The target is an HTH LytTR-type domain-containing protein from Bacillaceae.

Target sequence: MREISGLKKYKFYLVFQGGKELAFETNTDIRTAKREFVNGNIFVTTENKYTINISQLKSLKVKILQ

Starting antibody Fv, numbered sequentially along each chain: VH: QVQLVQSGAEVKKPGASVKVSCKASGYTFTDHFMHWVRQAPGQGLEWMGRINLDDGDTKYAPRLQDRVTMTRDTSTSTVYMELSSLRSEDTAVYYCARPHESVPNGLAYWGQGTTVTVSS VL: DVVMTQSPLSLPVTLGQPASISCKSSQSHENYANFGFLNWFQQRPGQSPRRLIYEYSKRDSGVPDRFSGSGSGTDFTLKISRVEAEDVGVYYCMQDSVHPWTFGQGTRLEIK

Folding the sequences together gives this model.
């Protein structure tokens, strides 16, 4: 369906405390990527520079795309 | 490229139900959310809710949650929005819309819209 | 619900002149991720909405660079550097941070 050059490795579905949800494709495995500690919170940064506050995650679901 | 093609116009009487379809192509159907947005004549846009196409989970706008049902059929790449107990104020164009795969939110792709008219 | 307030609601503009539309949110964004929450849409007469801007200032694919978005916190602006005839339509801002997602009232842009 999509061109190979545009295909990411993972699809993540994230739900945060308070119910905010995000779903997006990325090449970064949020489960294992390098963690950065800032002001009592834990962040992971994706390859396209989105930072995710994983200390505020309520749930995480992943689908492997490749 | 992503395409969202909706079913045709509907005319309904008050108290009836309408079921609008949205057929998706150009991406893996089960990988994201599908949202529904409506627009009454001459009015602005109202978000109605979304369905997670992967597992069927739904979230609805509180004003509508007693009357709206969203479902999907993965075998036909089609999403449905059903609105029951129709009232004249439900007359609107109904749009399906979805985010881009790489950006978690927003409404990057829109269907052509389905006019639903509720009149006696 | 988060209220999005646009101004002006009606915007007559001379061809070739700039236009500016304000959108104010009743709430600020919670910092769970740095994905932005403010979007701008154009709806030409008789058409579906088209996304112009996402995440405050990022232009969507195929959107001319005469469109720009700016702002932070609760105050956001869409600018058109030189209005063209094809820009006639209604412009909406939208927040996608919390359910229900909500739109501004719309700003009708017309050529005078």
């Amino acid at each position: 369906m999509r061109e190979i050059s545009g295909l990411k490795k993972y699809k993540f579905y994230l739900v945060f405390q308070g119910g905010k949800e995000l779903a997006f494709e990325t090449n970064t495995d949020i489960r294992t990527a390098k963690r950065e500690f800032v002001n009592g919170n834990i962040f992971v940064t994706t390859e396209n520079k989105y930072t995710i506050n994983i200390s505020q995650l309520k749930s995480l679901k992943v689908k492997i795309l490749q | 490229q992503v395409q969202l093609v909706q079913s045709g116009a509907e005319v309904k009487k008050p108290g009836a139900s309408v079921k609008v379809s949205c057929k998706a192509s150009g991406y893996t159907f089960t990988d994201h959310f599908m949202h529904w947005v409506r627009q009454a004549p001459g009015q602005g846009l109202e978000w109605m809710g979304r369905i997670n196409l992967d597992d069927g989970d739904t979230k609805y706008a509180p004003r509508l949650q007693d009357r709206v049902t969203m479902t999907r059929d993965t075998s036909t790449s089609t999403v449905y929005m059903e609105l029951s107990s129709l009232r004249s104020e439900d007359t609107a164009v109904y749009y399906c819309a979805r985010p881009h795969e790489s950006v978690p939110n927003g409404l990057a792709y829109w269907g052509q819209g389905t006019t639903v008219t509720v009149s006696s | 619900d988060v209220v999005m307030t646009q101004s002006p609601l009606s915007l007559p503009v001379t061809l070739g002149q700039p236009a500016s539309i304000s959108c104010k949110s009743s709430q600020s964004h919670e910092n769970y991720a740095n994905f932005g929450f403010l979007n701008w849409f154009q709806q030409r007469p008789g058409q579906s909405p088209r996304r112009l801007i996402y995440e405050y200032s990022k232009r969507d694919s195929g959107v001319p660079d005469r469109f720009s978005g700016s702002g932070s916190g609760t105050d956001f602006t869409l600018k058109i550097s030189r209005v063209e005839a094809e820009d006639v339509g209604v412009y909406y801002c939208m927040q996608d941070s919390v359910h229900p997602w909500t739109f501004g009232q719309g700003t009708r842009l017309e050529i005078k």

Every structure and change in binding described here is predicted, not measured.

Mutant 1 changes VH D to L at position 54, D to Y at position 55 and P to M at position 104. Both aspartates pair with target lysines, and the proline rests on target L22 and F24. Does the predicted hold weaken?

Result: Yes, greatly. No reliable pose emerges. Losing the salt bridges to target K61 and K63 is a plausible cause.

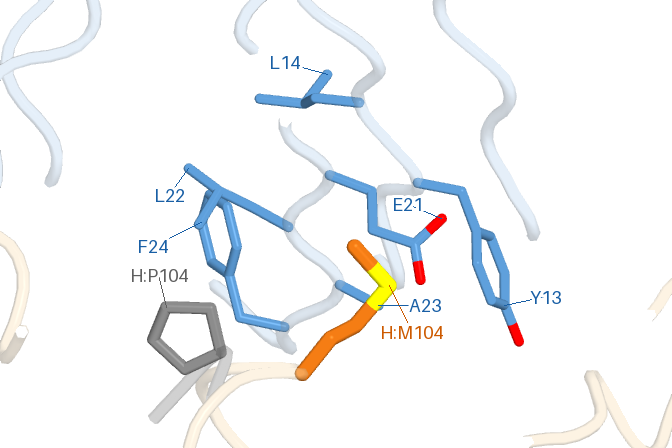
VH P to M at position 104, old side chain gray and new orange, with target L22, A23 and F24 in blue. Each close-up shows one of several predicted models, with close polar atoms joined by dashes; the text goes by what most predictions agree on, which may be fewer bonds.

Mutant 2 changes VH N to F at position 105, which grazes the target, and VL Y to R at position 32, which lies against target F16, K20 and Q56. True or false: predicted binding falls below the incumbent's?

Result: True, far below. The binder cannot be placed confidently. Arginine may suit the aromatic target F16 and positive K20 poorly.

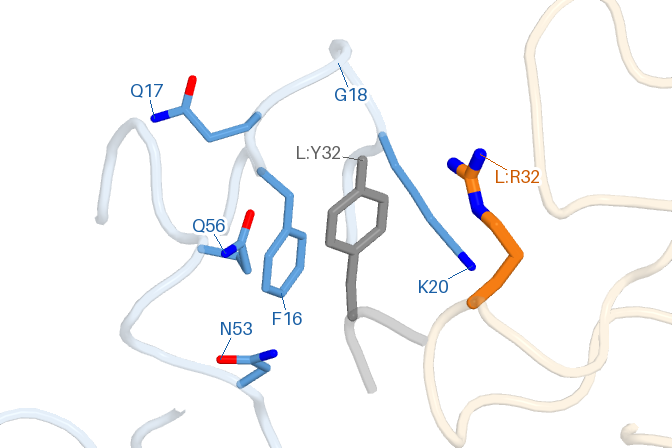
VL Y to R at position 32, overlaid near target F16, K20 and Q56.

Mutant 3 changes VH T to I at position 28, which brushes target M1 and R2, and VH D to K at position 55, which pairs with target K61. Is the binder improved?

Result: It appears not; predicted binding is far worse, with no dependable pose. Lysine probably turns attraction to target K61 into repulsion.

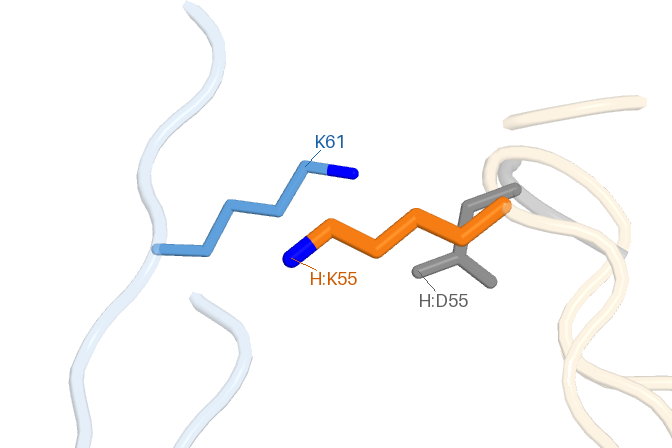
VH D to K at position 55, overlaid near target K61.

Mutant 4 changes VH D to I at position 31 and VL E to L at position 55. The aspartate pairs with target K63, and the glutamate hydrogen-bonds to target Y50. What happens to complex formation?

Result: It is predicted to be strongly disfavoured. The pose is uncertain, but neither hydrophobic side chain could supply those polar contacts.

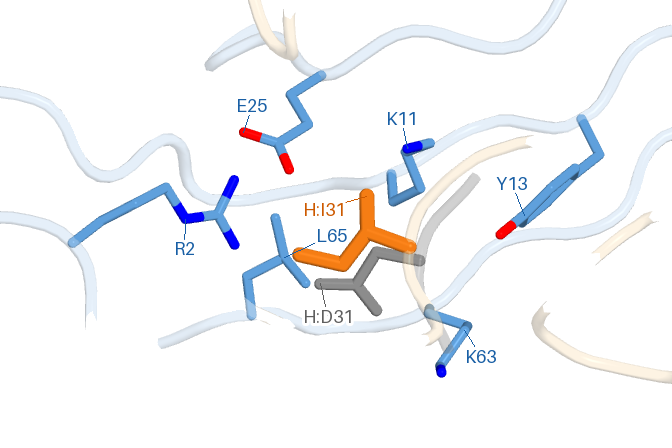
VH D to I at position 31, overlaid near target K11, Y13 and K63.

Mutant 5 changes VH D to W at position 31, partner of target K63, and VL A to S at position 33, which touches target I52. Does the predicted hold weaken?

Result: No, it becomes firmer, making this the incumbent. VH W31 keeps a backbone hydrogen bond to target K11 and covers K63 and L65, while VL S33 still touches target I52. The added packing may outweigh the lost salt bridge, though neither mutation is tested alone.

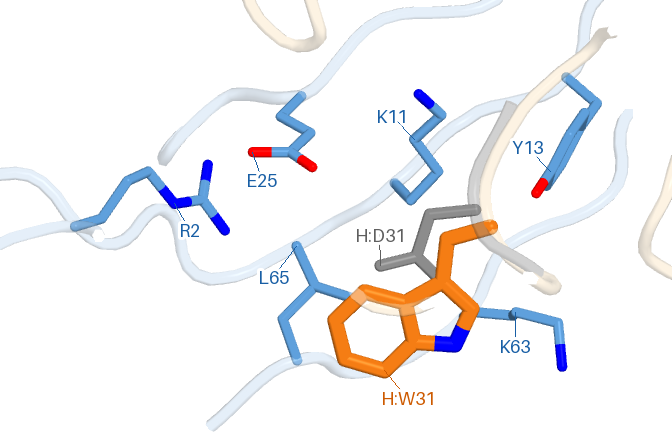
VH D to W at position 31, with target K11, K63 and L65.

Mutant 6 changes VH W to V at position 31, VH P to M at position 104 and VL E to W at position 30. The tryptophan covers target K63 and L65, the proline meets target L22 and F24, and the glutamate has no steady partner. True or false: predicted binding declines?

Result: True, steeply, leaving no trustworthy pose. Methionine also features in mutant 1, making it a suspect.

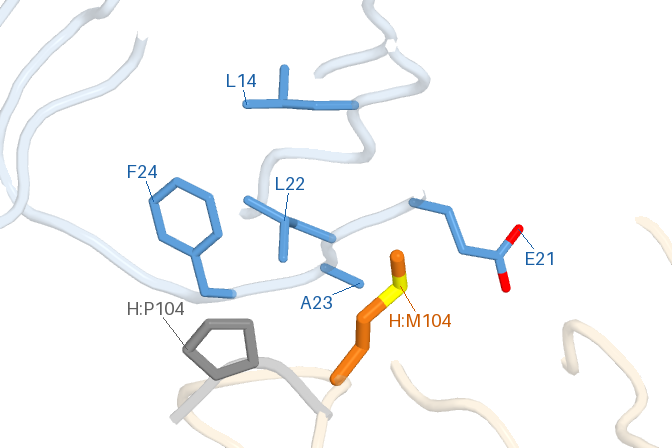
VH P to M at position 104, overlaid near target L22 and F24.

Mutant 7 changes VH D to L at position 54, E to D at position 101 and N to Y at position 105. These contact target K63, the E25 backbone and the E21 backbone, respectively. Is the binder improved?

Result: It appears not; predicted binding worsens sharply. No convincing pose forms, perhaps because a salt bridge disappears and tyrosine crowds the target strand.

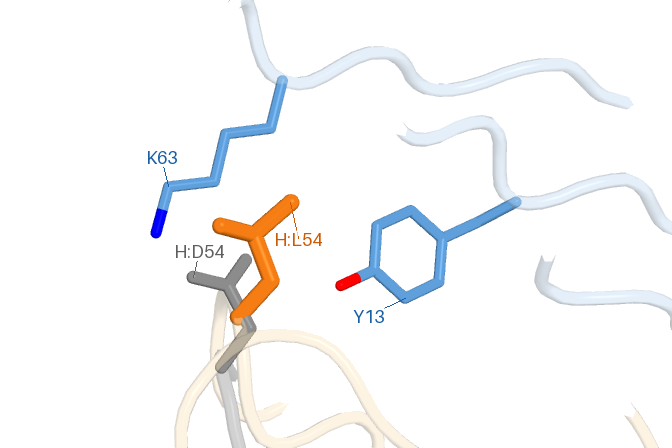
VH D to L at position 54, with target Y13 and K63.

Mutant 8 changes VH P to L at position 104, against target L22 and F24, and VL S to D at position 97, which grazes target K20. What happens to complex formation?

Result: It is predicted to be about unchanged, so the incumbent stays. In a shifted pose, leucine meets target A23 and F24, and aspartate pairs with target K20. VH D57 nears the like-charged target E21, possibly offsetting that gain.

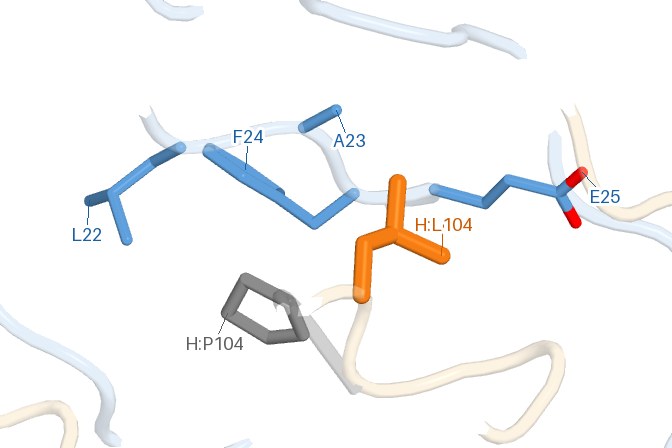
VH P to L at position 104, with target L22, A23 and F24.

Mutant 9 changes VH W to D at position 31, against target K63 and L65, and VH N to F at position 52, which brushes target Y13. Does the predicted hold weaken?

Result: Yes, severely, and the pose is unresolved. The starting design accommodates VH D31, so suspicion falls on the bulky phenylalanine.

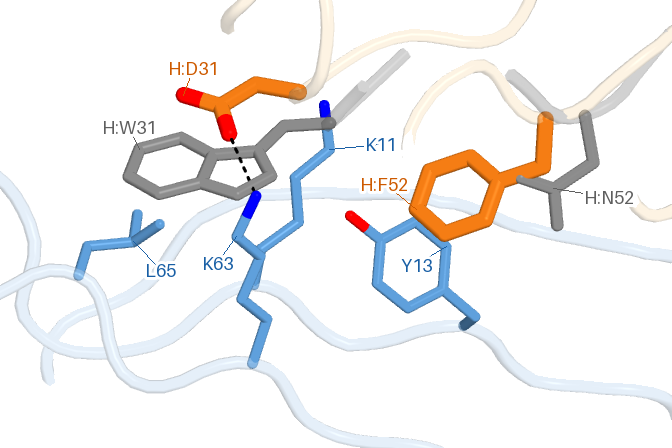
VH W to D at position 31 and N to F at position 52, with target Y13 and K63.

Mutant 10 changes VH F to I at position 33, against target Y13, E21 and A23, and VH D to K at position 55, partner of target K61. True or false: predicted binding declines?

Result: True, greatly, with no reliable placement. Lost aromatic packing and charge repulsion could both contribute.

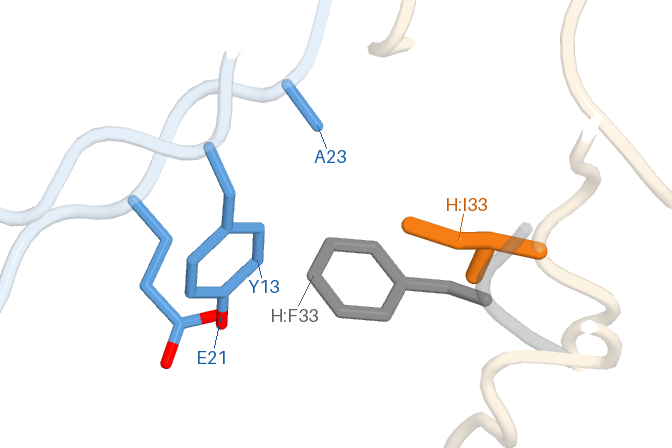
VH F to I at position 33, with target Y13, E21 and A23.

Mutant 11 changes VH D to E at position 54, VH S to D at position 102 and VL F to I at position 35. The original aspartate pairs with target K63, serine has no steady partner, and phenylalanine contacts target L22, F24, Y50 and I52. Is the binder improved?

Result: It appears not; predicted binding is similar, and the incumbent stays. The pose shifts. VH E54 pairs with target K11 and K63, and VH D102 hydrogen-bonds to target N48 but nears the acidic E25. The new bonds may balance the packing largely lost at VL I35.

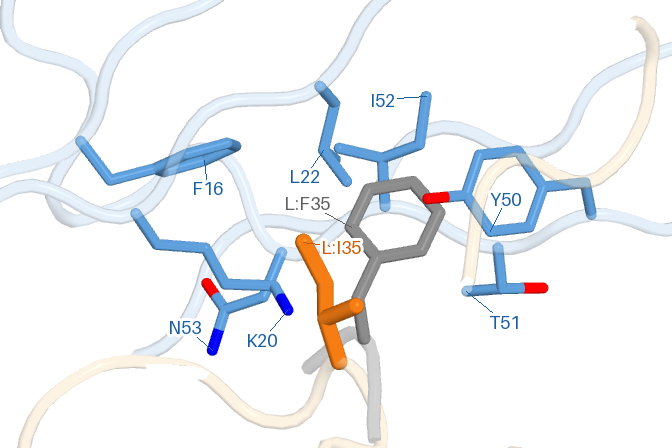
VL F to I at position 35, overlaid near target L22, Y50 and I52.

Mutant 12 changes VH W to D at position 31, S to D at position 102 and P to L at position 104. Tryptophan covers target K63 and L65, serine lacks a steady contact, and proline meets target L22 and F24. What happens to complex formation?

Result: Little change is predicted, and the incumbent remains. VH D31 regains its salt bridge to target K63, and leucine bonds backbone to backbone with target A23, perhaps compensating for the tryptophan's packing.

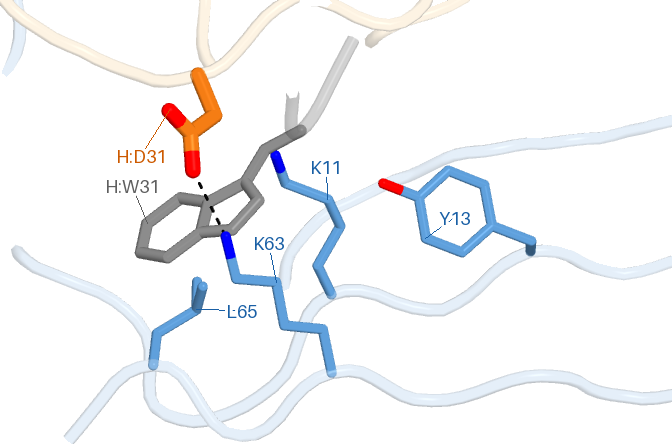
VH W to D at position 31, with target K11, K63 and L65.

Mutant 13 changes VH P to L at position 104, VL N to G at position 31 and VL F to I at position 35. Proline and phenylalanine share target L22 and F24, while asparagine has no steady partner. Does the predicted hold weaken?

Result: No, it strengthens, and this becomes the incumbent. In a shifted pose, leucine meets target K11, A23 and F24 and bonds to the A23 backbone. Glycine's backbone bonds to target N53, and isoleucine retains target L22, F24 and Y50. Glycine's flexibility may help the loop settle, but its effect is not isolated.

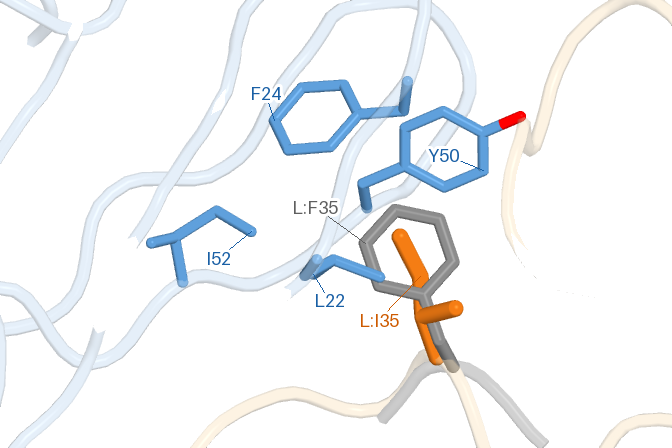
VL F to I at position 35, with target L22, F24 and Y50.

Mutant 14 changes VH D to N at position 55, VH S to Y at position 102 and VL S to D at position 33. The first now only grazes target K61, while the serines bond to the backbones of target E25 and T51. True or false: predicted binding declines?

Result: True, dramatically. Without a credible pose, the contacts cannot explain why.

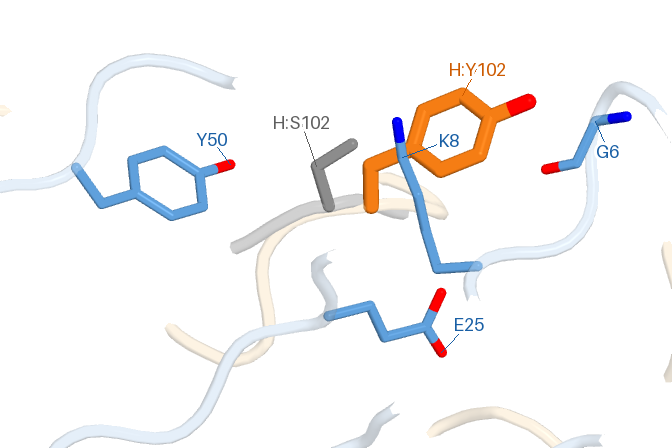
VH S to Y at position 102, overlaid near target K8, E25 and Y50.

Mutant 15 changes VH W to D at position 31, VH S to D at position 102 and VL Y to V at position 56. Only the serine has a steady contact, with the target E25 backbone. Is the binder improved?

Result: It appears so; predicted binding improves, giving a new incumbent. VH D102 keeps that backbone bond and pairs with target R2, which may outweigh repulsion from E25. The VH D31 backbone bonds to target K11, while VH H32 loses its contacts with target K11 and E25. Valine finds no steady partner.

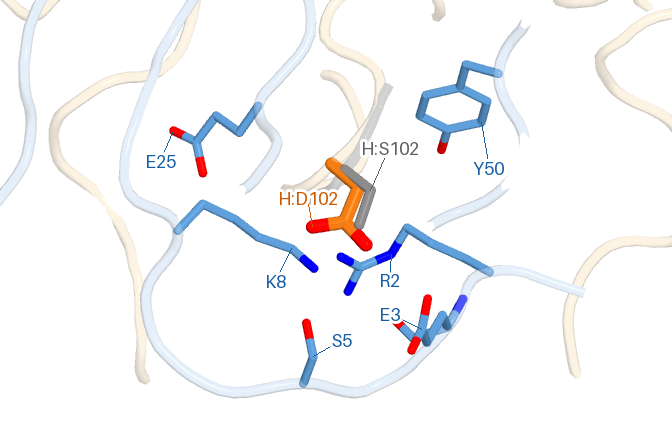
VH S to D at position 102, with target R2 and E25.

Mutant 16 changes VH D to S at position 102, VL F to R at position 37 and VL S to D at position 97. These contact target R2 and E25, L22, and K20 and E21, respectively. What happens to complex formation?

Result: It is predicted to be strongly disfavoured. Arginine bonds to the target E21 backbone, and VL D97 pairs with target K20. Losing the salt bridge to target R2, packing on L22 and several hydrogen bonds probably costs more.

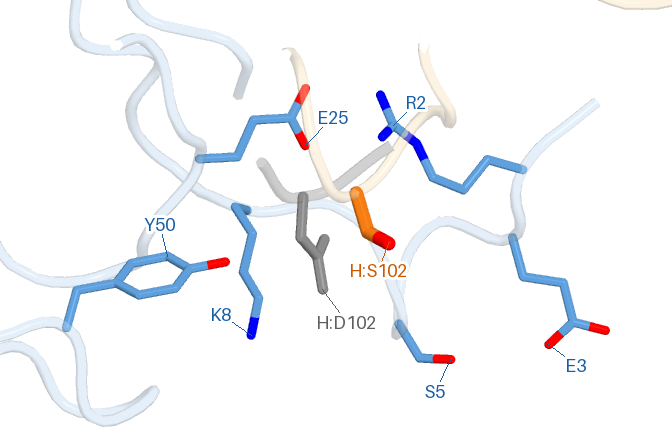
VH D to S at position 102, with target R2 and E25.

The best design is mutant 15, predicted to bind far better than the start, with moderate confidence in its interface: VH: QVQLVQSGAEVKKPGASVKVSCKASGYTFTDHFMHWVRQAPGQGLEWMGRINLDDGDTKYAPRLQDRVTMTRDTSTSTVYMELSSLRSEDTAVYYCARPHEDVLNGLAYWGQGTTVTVSS VL: DVVMTQSPLSLPVTLGQPASISCKSSQSHEGYSNIGFLNWFQQRPGQSPRRLIYEVSKRDSGVPDRFSGSGSGTDFTLKISRVEAEDVGVYYCMQDSVHPWTFGQGTRLEIK

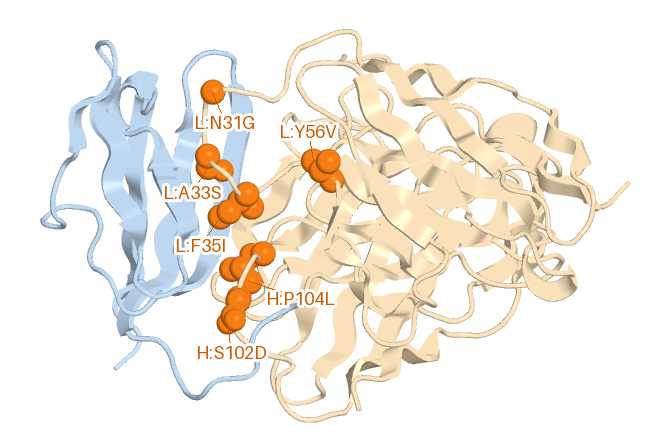
The final complex, target pale blue and binder pale orange, with side chains differing from the start as orange spheres.

The predictions favour acidic residues at VH 54, 55 and 102, facing target K63, K61 and R2. They favour aromatic VH F33 on target Y13 and VL Y32 on target F16, hydrophobic VL I35 and F37 on target L22, and VH L104 on target A23. Hydrogen bonds from VH 102, 104 and 105 follow the target backbone from E21 to E25, while VL G31, Y32 and N34 secure the target strand from K49 to N53.

Because mutations come in groups, the cautions are inferences: avoid removing the charge at VH 54 or 55, adding aromatic bulk at VH 52, 102 or 105, or placing methionine at VH 104 or arginine at VL 32 or 37.